# Edits to a minibinder against the bacterial phosphohistidine phosphatase SixA

SixA target sequence: MIRVFLVRHGIAADAAPGQPDESRPLTAKGRRRFRRTARAFARLGERVDKLITSPLVRAVQTAEILARALRQDEVGVLEELRSEVPPAKLFGALSQQIEDGEGVALVGHDPQMTKLVAALAQLDGNDADRIAFAKGGIVRIDVDAFPPAKNKPRWHLEPRAESAEEGLPLLEHPHGQDDHR

Starting binder sequence: SSPARFSTRNPGLGAFVAQLYNDLSKRFGPAAVRDLNESDFGLDDVDVTDPAAYRAALRKLAERIRRQ

Predicted structure:
Amino acid sequence: MIRVFLVRHGIAADAAPGQPDESRPLTAKGRRRFRRTARAFARLGERVDKLITSPLVRAVQTAEILARALRQDEVGVLEELRSEVPPAKLFGALSQQIEDGEGVALVGHDPQMTKLVAALAQLDGNDADRIAFAKGGIVRIDVDAFPPAKNKPRWHLEPRAESAEEGLPLLEHPHGQDDHR
Amino acid sequence: SSPARFSTRNPGLGAFVAQLYNDLSKRFGPAAVRDLNESDFGLDDVDVTDPAAYRAALRKLAERIRRQ
């Protein structure tokens, strides 16, 4: 099994006038909050063999904070971790470089990170619509391959949480729906 | 081939590399930058706050991409 750790980047600043989106950095609050989450993750003692990020500054900065907590000397970069890239294209890239028995941390963005939870855990549309992946959160799902034939959702770590919660970050009701019915 | 990567030993190098990666990707497309790595950036002792160091790195990598 491959251990997949999905990481949504921390809280980022709004773009300054003329600043391109890809250059938006983490806020001081975003860095501080994600350091706490990264330390909580490190305390779980789980091995991460590869740490890979999208090329956007906010994701790279999140990956740097995580690398420090995990004592990782290197961070990989993949275009396929951009927010608009379908999970299937990312799976093609990962299958070429991730081996059975490895742990891989992937730092990226919504909506792709939410779609990755659904694709890796093979959720149906009802459960997929309930995923609530917070900025700076971490989700672990174990899989046999990319795309998976077998999977096991393990835990998620909410921002600022000191310990992991079992299972996936699911709401009782789907996002974007009127839940007053 | 190995995907692009960067060392965590030089604080702030990640953001510097991300900017280079994004500028080069805009200019040459994402396929041209896919396999760039730490040695392609030449960045062991770079001053990540120096705009001249950034322009020099960008020029060096752009020339390397054109020769591929």
């Amino acid at each position: 099994m491959i251990r997949v750790f999905l990481v949504r980047h921390g809280i980022a600043a709004d773009a300054a006038p003329g600043q391109p989106d890809e250059s938006r950095p983490l806020t001081a609050k975003g860095r501080r909050r994600f350091r706490r989450t990264a330390r909580a993750f490190a305390r779980l003692g789980e091995r991460v063999d590869k740490l890979i990020t999208s090329p956007l500054v906010r994701a790279v900065q999140t990956a740097e904070i995580l690398a420090r907590a995990l004592r990782q000397d290197e961070v990989g970069v993949l275009e396929e971790l951009r927010s608009e890239v379908p999970p299937a294209k990312l799976f093609g890239a990962l299958s070429q470089q991730i081996e059975d028995g490895e742990g891989v941390a992937l730092v990226g963005h919504d909506p792709q990170m939410t779609k990755l939870v659904a694709a890796l855990a093979q959720l149906d549309g009802n459960d997929a619509d309930r995923i609530a992946f917070a900025k700076g959160g971490i989700v672990r799902i174990d899989v046999d391959a990319f795309p998976p034939a077998k999977n096991k959702p393990r835990w998620h770590l909410e921002p600022r949480a000191e310990s992991a919660e079992e299972g996936l970050p699911l709401l009782e009701h789907p996002h974007g729906q009127d839940d007053h019915r | 081939s190995s995907p692009a990567r960067f060392s965590t030993r030089n604080p702030g190098l990640g953001a510097f590399v991300a900017q280079l990666y994004n500028d080069l990707s805009k200019r040459f497309g994402p396929a041209a930058v896919r396999d760039l790595n730490e040695s392609d950036f030449g960045l062991d002792d770079v001053d990540v706050t120096d705009p001249a160091a950034y322009r020099a790195a960008l020029r060096k990598l752009a020339e390397r991409i054109r020769r591929q």

All structures and outcomes described here were predicted by computation, not measured by experiment.

## Design 1: T8K

T8K was predicted to weaken affinity for the target greatly. In the starting design, the binder's loop residue Thr8 lay against target Asp73 and Glu74 and hydrogen-bonded to the backbone of Gln72 and Asp73. The variant could not be placed reliably on the target, but a long, flexible lysine probably could not reproduce the bonds of threonine's short side chain. The starting design remained the running best.

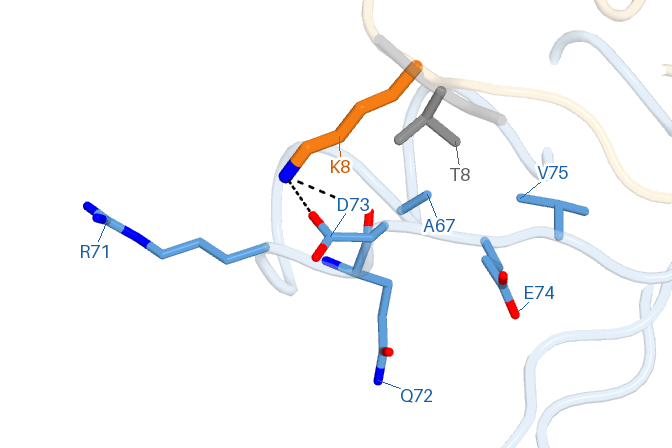
T8K beside target Gln72, Asp73 and Glu74, with the old side chain in gray, the new one in orange and target residues in blue. The close-ups each come from a single predicted structure, whose polar contacts are dashed; the text follows the consensus of the predictions, so the two can differ.

## Design 2: F6T/Y21V

With F6T/Y21V installed, the design was predicted to be a far inferior binder. Phe6, on the binder's strand, had covered target Val60, Glu64, Val75 and Val77, while Tyr21, on its first helix, had met target Pro55, Val77 and Glu79. No dependable complex emerged. Removing both rings plausibly left a largely nonpolar patch uncovered, although their separate contributions were unresolved. Neither edit was kept.

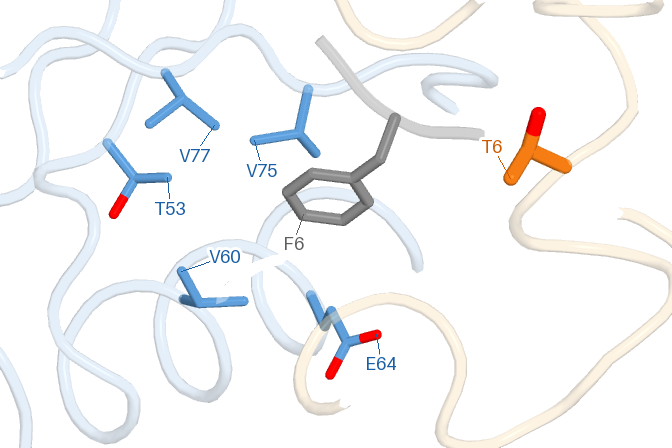
F6T near target Val60, Glu64, Val75 and Val77, with the variant laid onto the earlier design's pose.

## Design 3: G14K/R34G

The computed outcome of G14K/R34G for engagement of the target was a large loss. The backbone of Gly14, early in the binder's first helix, had hydrogen-bonded to target Glu64, and Arg34, in its second helix, had formed a salt bridge with target Glu80. The variant's binding mode was uncertain. Crowding by the lysine or removal of the salt bridge could have been responsible, and both edits were dropped.

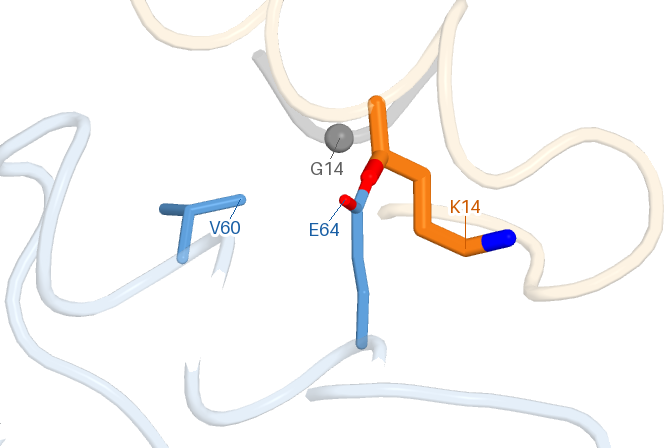
G14K with target Val60 and Glu64.

## Design 4: P3L/T8W

P3L/T8W left predicted affinity about as it was. Binder Pro3, in a loop, had rested on target Gln97, whereas Leu3 only grazed Gly76 and Val77. Binder Trp8 gave up threonine's hydrogen bonds and lay against target Glu64, Ala67 and Arg68, and the backbone bond from binder Phe6 to target Val75 disappeared. The broad indole surface may have offset these losses. The running best did not change.

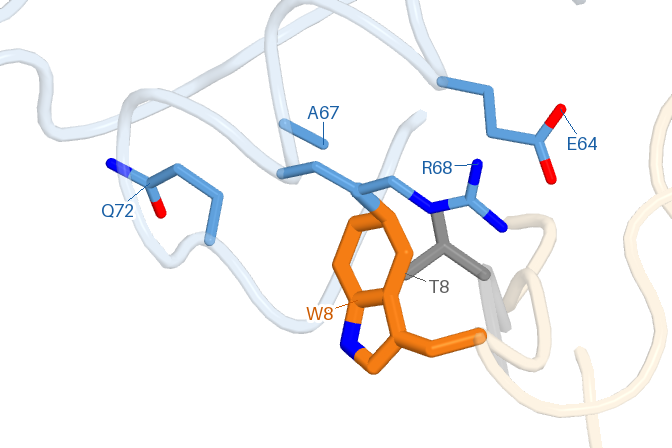
T8W near target Glu64, Ala67 and Arg68, with the old binder laid onto the new pose.

## Design 5: A4L

With A4L installed, the design was modelled as a superior binder. Position 4 of the binder's strand kept its backbone hydrogen bond to target Val77, and leucine added side-chain contact with that same valine. Neighbouring binder Arg5 also settled against target Gly76. The added nonpolar contact probably reinforced the pairing of the strands. This design became the running best.

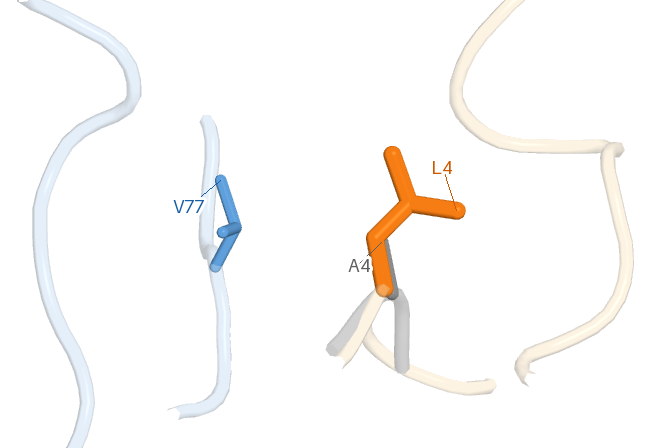
A4L beside target Val77.

## Design 6: L4A/N22L

For target engagement, the predicted result of L4A/N22L was a large loss. Restoring binder Ala4 removed the side-chain contact with target Val77, and binder Arg5 left target Gly76. In the binder's first helix, Leu22 still touched target Glu22 but lacked the amide with which Asn22 had bonded to the backbone of target Pro55. Either edit could have contributed, and the A4L design stayed the running best.

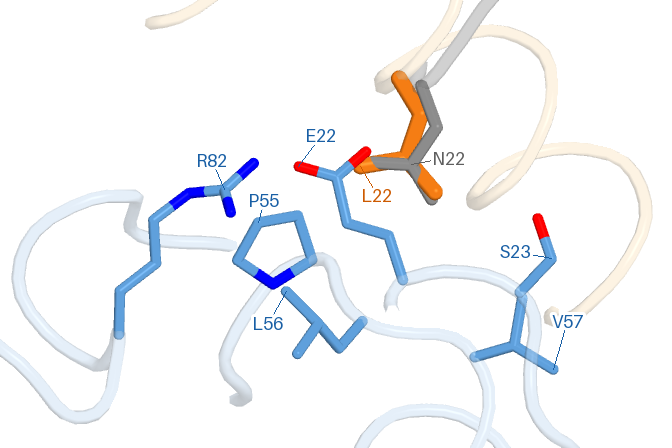
N22L among target Glu22, Pro55 and Arg82.

## Design 7: R5E/T8V/R34S

R5E/T8V/R34S weakened computed affinity. On the binder's strand, Glu5 replaced a salt bridge to target Glu74 with a presumably repulsive pairing of negative charges, while binder Ser34 lost the bridge to target Glu80. Binder Val8 kept the main-chain bond to target Asp73 and reached Glu64 and Arg68, but had no hydroxyl to offer. The poorer charge match was one plausible cause, and the edits were discarded.

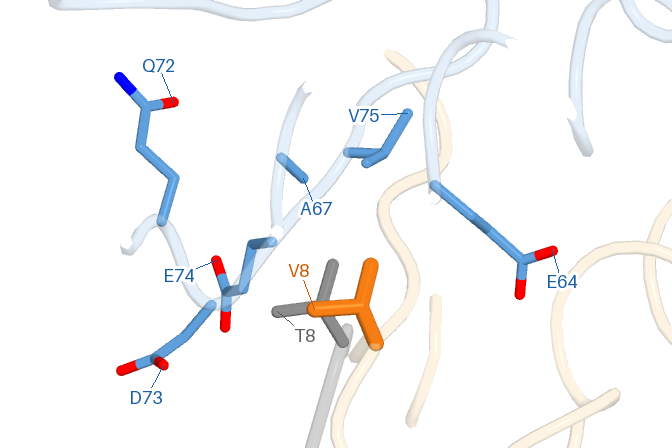
T8V with target Glu64, Ala67, Gln72 and Asp73.

## Design 8: G14H/N22F

Carrying G14H/N22F, the design was expected to bind far less well. Binder Gly14 had hydrogen-bonded to target Glu64, and binder Asn22 to the backbone of target Pro55. The variant found no convincing position on the target, so its contacts were unknown. Bulky rings at these closely approaching sites may have kept the first helix from seating. Neither edit was retained.

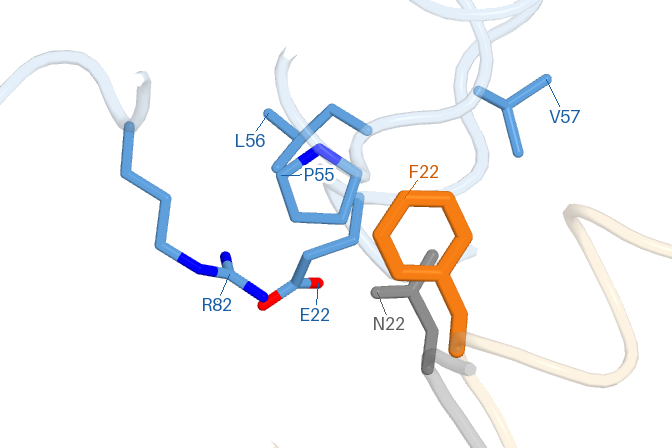
N22F near target Glu22, Pro55, Leu56 and Arg82.

## Design 9: Q19L/S39N

The predicted outcome of Q19L/S39N for engagement of the target was an improvement. Gln19, in the binder's first helix, had only brushed target Val57, whereas Leu19 sat against both Val57 and Ser23. Binder loop position 39 made no persistent contact as serine or asparagine. Better nonpolar packing by leucine was therefore the likelier explanation, though it was not tested alone. Both edits joined A4L in the running best.

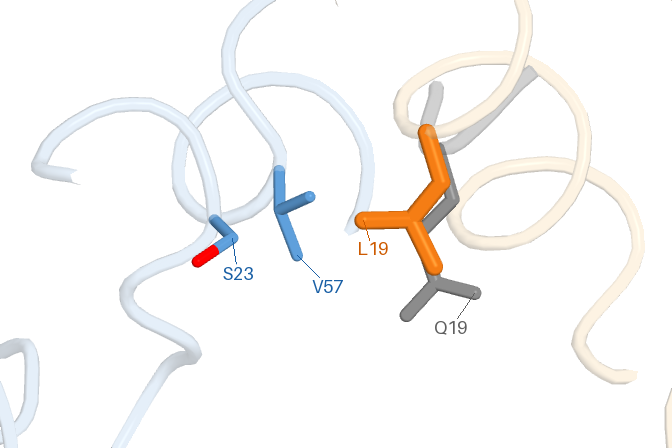
Q19L beside target Ser23 and Val57.

## Design 10: T8V/N22L

T8V/N22L was computed to weaken affinity. Binder Val8 again held the main-chain bond to target Asp73 and touched Glu64, Ala67 and Arg68, but lost the bond to Gln72. Binder Leu22 gained contact with target Leu56 while forfeiting hydrogen bonds to Pro55 and Arg82. The new contacts apparently did not repay the polar ones removed, and the running best was unchanged.

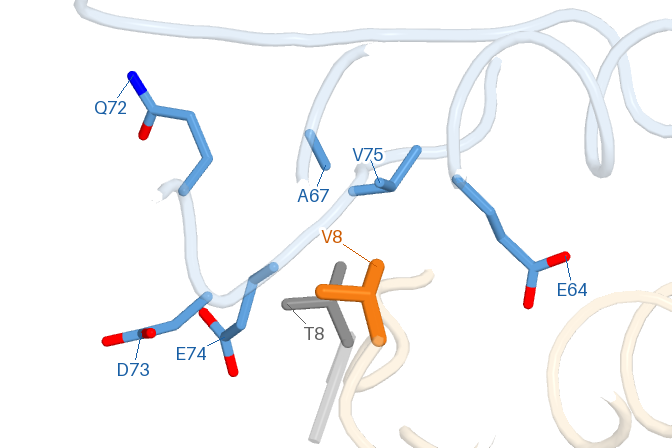
T8V among target Ala67, Gln72, Asp73 and Glu74.

## Design 11: T8K

With T8K installed in the updated running best, the design was predicted to be an inferior binder. Binder Lys8 scarcely reached target Asp73 and made none of threonine's hydrogen bonds. The strand pairing also shifted: binder Leu4 bonded to the backbone of target Val75 instead of Val77, and binder Phe6 lost its bond to Val75. This suggested that Thr8 helped hold the strand in register, and threonine was retained.

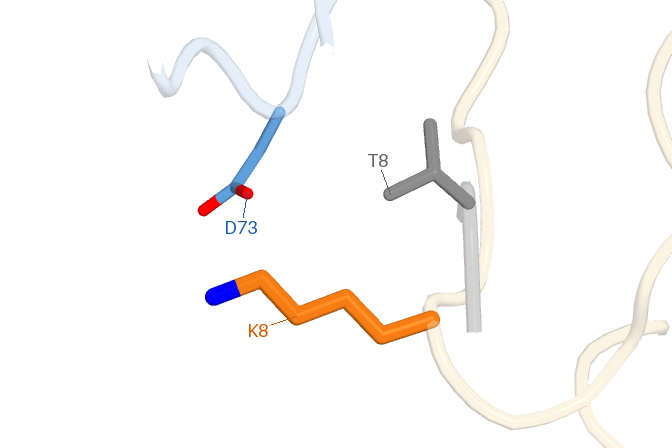
T8K near target Asp73, with the old binder laid onto the new pose.

## Design 12: L4A/T8A/N22Q

The modelled effect of L4A/T8A/N22Q on target engagement was a large loss. Binder Ala4 and Ala8 kept only their main-chain bonds, to target Val77 and Asp73 respectively. Binder Gln22 bonded to the backbone of target Glu22 and Pro55 but no longer to Arg82. A new contact between binder Arg9 and target Asp73 seemingly could not offset these losses. None of the edits was carried forward.

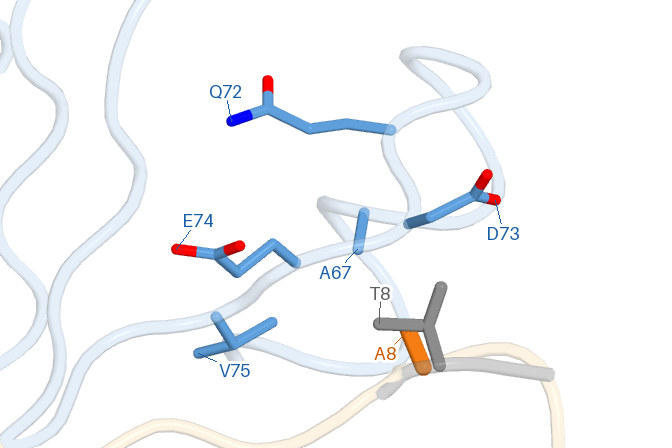
T8A beside target Gln72, Asp73 and Glu74.

## Design 13: P3F/L4A

P3F/L4A improved predicted affinity for the target. Binder position 3 exchanged a marginal contact with target Gln97 for an equally faint one with Val77, and binder Ala4 kept only its backbone bond to that valine. Binder Tyr21 shifted from target Val77 to Glu79, and binder Arg5 lost its salt bridge to target Glu74. These contacts did not explain the gain. The design became the running best, still carrying Q19L/S39N.

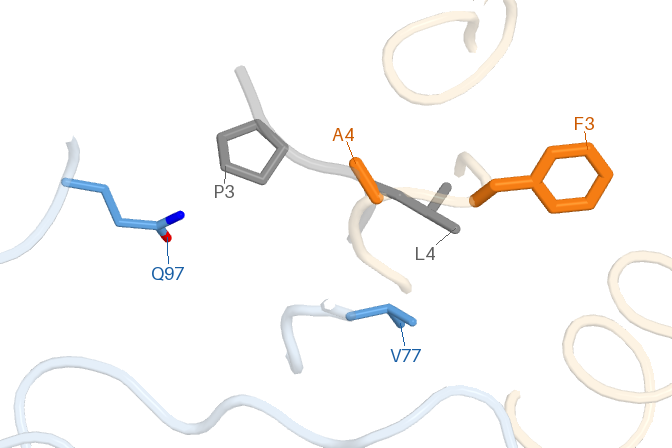
P3F and L4A with target Val77 and Gln97.

## Design 14: F3P/E38F/K60R

With F3P/E38F/K60R installed, the design was predicted to be a far superior binder. The restored binder Pro3 nestled against target Leu78 and Gln97. Binder positions 38, in a loop, and 60, in the third helix, had no lasting target contact before or after. Elsewhere, binder Leu13 gained a backbone hydrogen bond to target Glu64, and binder Tyr21 and Pro30 met target Val77 and Glu79 respectively.

Removing a negative charge near an acidic target surface may have helped, as may an indirect adjustment of the fold, but no edit could be credited individually. All three entered the running best.

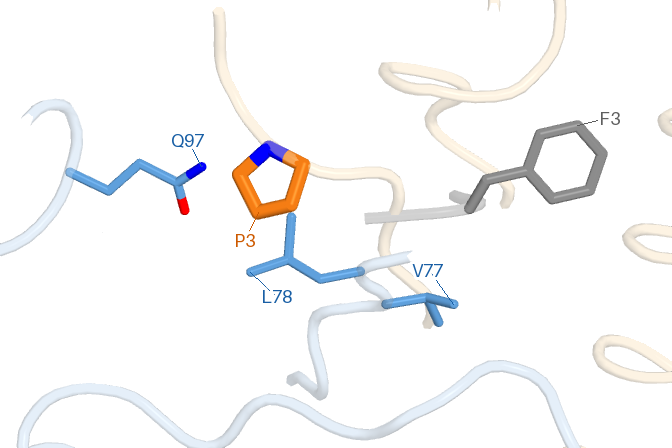
F3P near target Val77, Leu78 and Gln97, with the old binder laid onto the new pose.

## Design 15: R5D/N22W

The computed outcome of R5D/N22W for target engagement was a large loss. Binder Arg5 had leaned on target Glu74, whereas Asp5 made no stable contact. Binder Ala4 lost its backbone bond to target Val77, and binder Pro3 left target Leu78 and Gln97. Binder Trp22 still bonded to target Pro55, but not to Arg82. Charge repulsion may have loosened the strand, although tryptophan's bulk could also have mattered. Both edits were dropped.

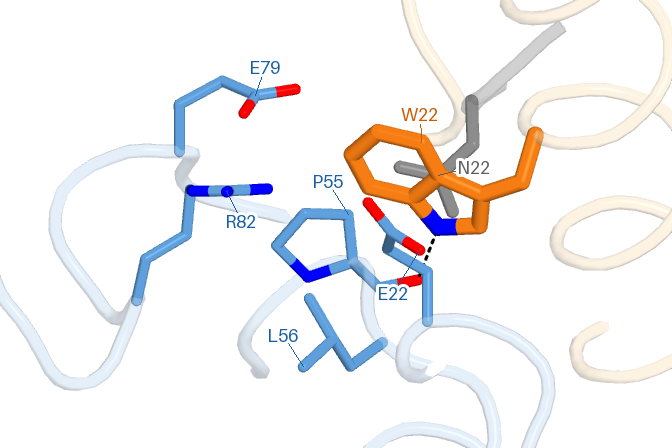
N22W among target Glu22, Pro55, Glu79 and Arg82.

## Design 16: A15Y/A18L/R34K

A15Y/A18L/R34K sharply weakened modelled affinity. In the binder's first helix, Tyr15 rested on target Val57, which alanine had only skimmed, and Leu18 extended beyond Val57 and Val60 to Pro55 and Leu56. However, binder Phe6, Leu13 and Leu19 lost their respective contacts with target Val60, Glu64 and Val57, and binder Lys34 did not preserve the salt bridge to target Glu80. The larger side chains may have wedged the helix away. The running best was unchanged.

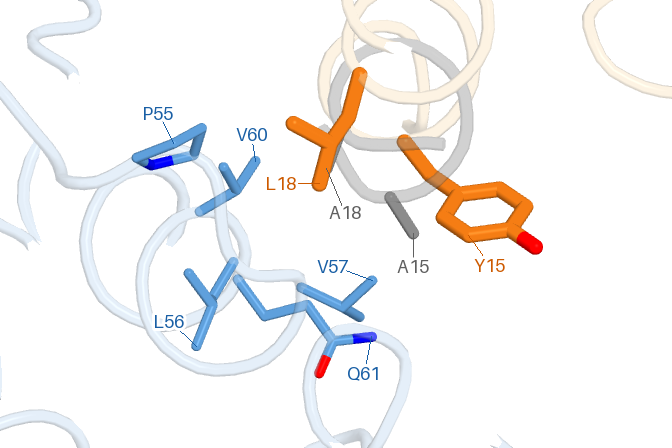
A15Y and A18L with target Pro55, Leu56, Val57 and Val60.

## The best design and what the predictions favored

Design 14 was the best overall, with a confidently modelled interface and far better predicted binding than the start, from which it differed by Q19L/E38F/S39N/K60R.

Final binder sequence: SSPARFSTRNPGLGAFVALLYNDLSKRFGPAAVRDLNFNDFGLDDVDVTDPAAYRAALRRLAERIRRQ

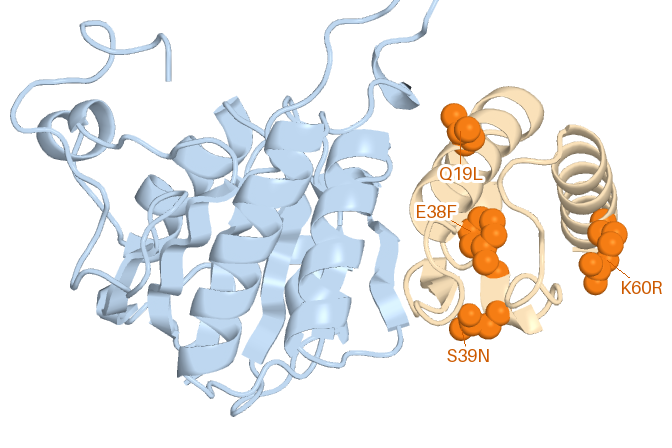
The whole final complex, with the target in pale blue, the binder in pale orange and side chains that differ from the start as orange spheres.

The predictions favored a binder strand paired through the backbones of positions 4 and 6 with target Val77 and Val75. Binder position 4 accepted alanine or leucine depending on context, and Pro3 rested on target Leu78 and Gln97. The aromatic binder residues Phe6 and Tyr21, the small Ala18 and the nonpolar Leu19 covered the hydrophobic surface formed by target Pro55, Val57, Val60, Val75 and Val77.

Around that surface, the models preferred compact hydrogen-bonding residues: binder Thr8 at the target's Gln72–Asp73 loop, binder Asn22 at target Pro55 and Arg82, and binder Gly14 where the helix backbone met target Glu64. Positive charge suited the acidic rim, with binder Arg5, Lys26 and Arg34 facing target Glu74, Glu22 and Glu80 respectively.

The clearest thing to avoid in the binder was lysine at position 8, which lowered predicted affinity on its own. Combined edits also argued, less directly, against acidic residues at 5, loss of the rings at 6 and 21, added bulk at 14, 15 and 18, and replacement of Asn22 or Arg34.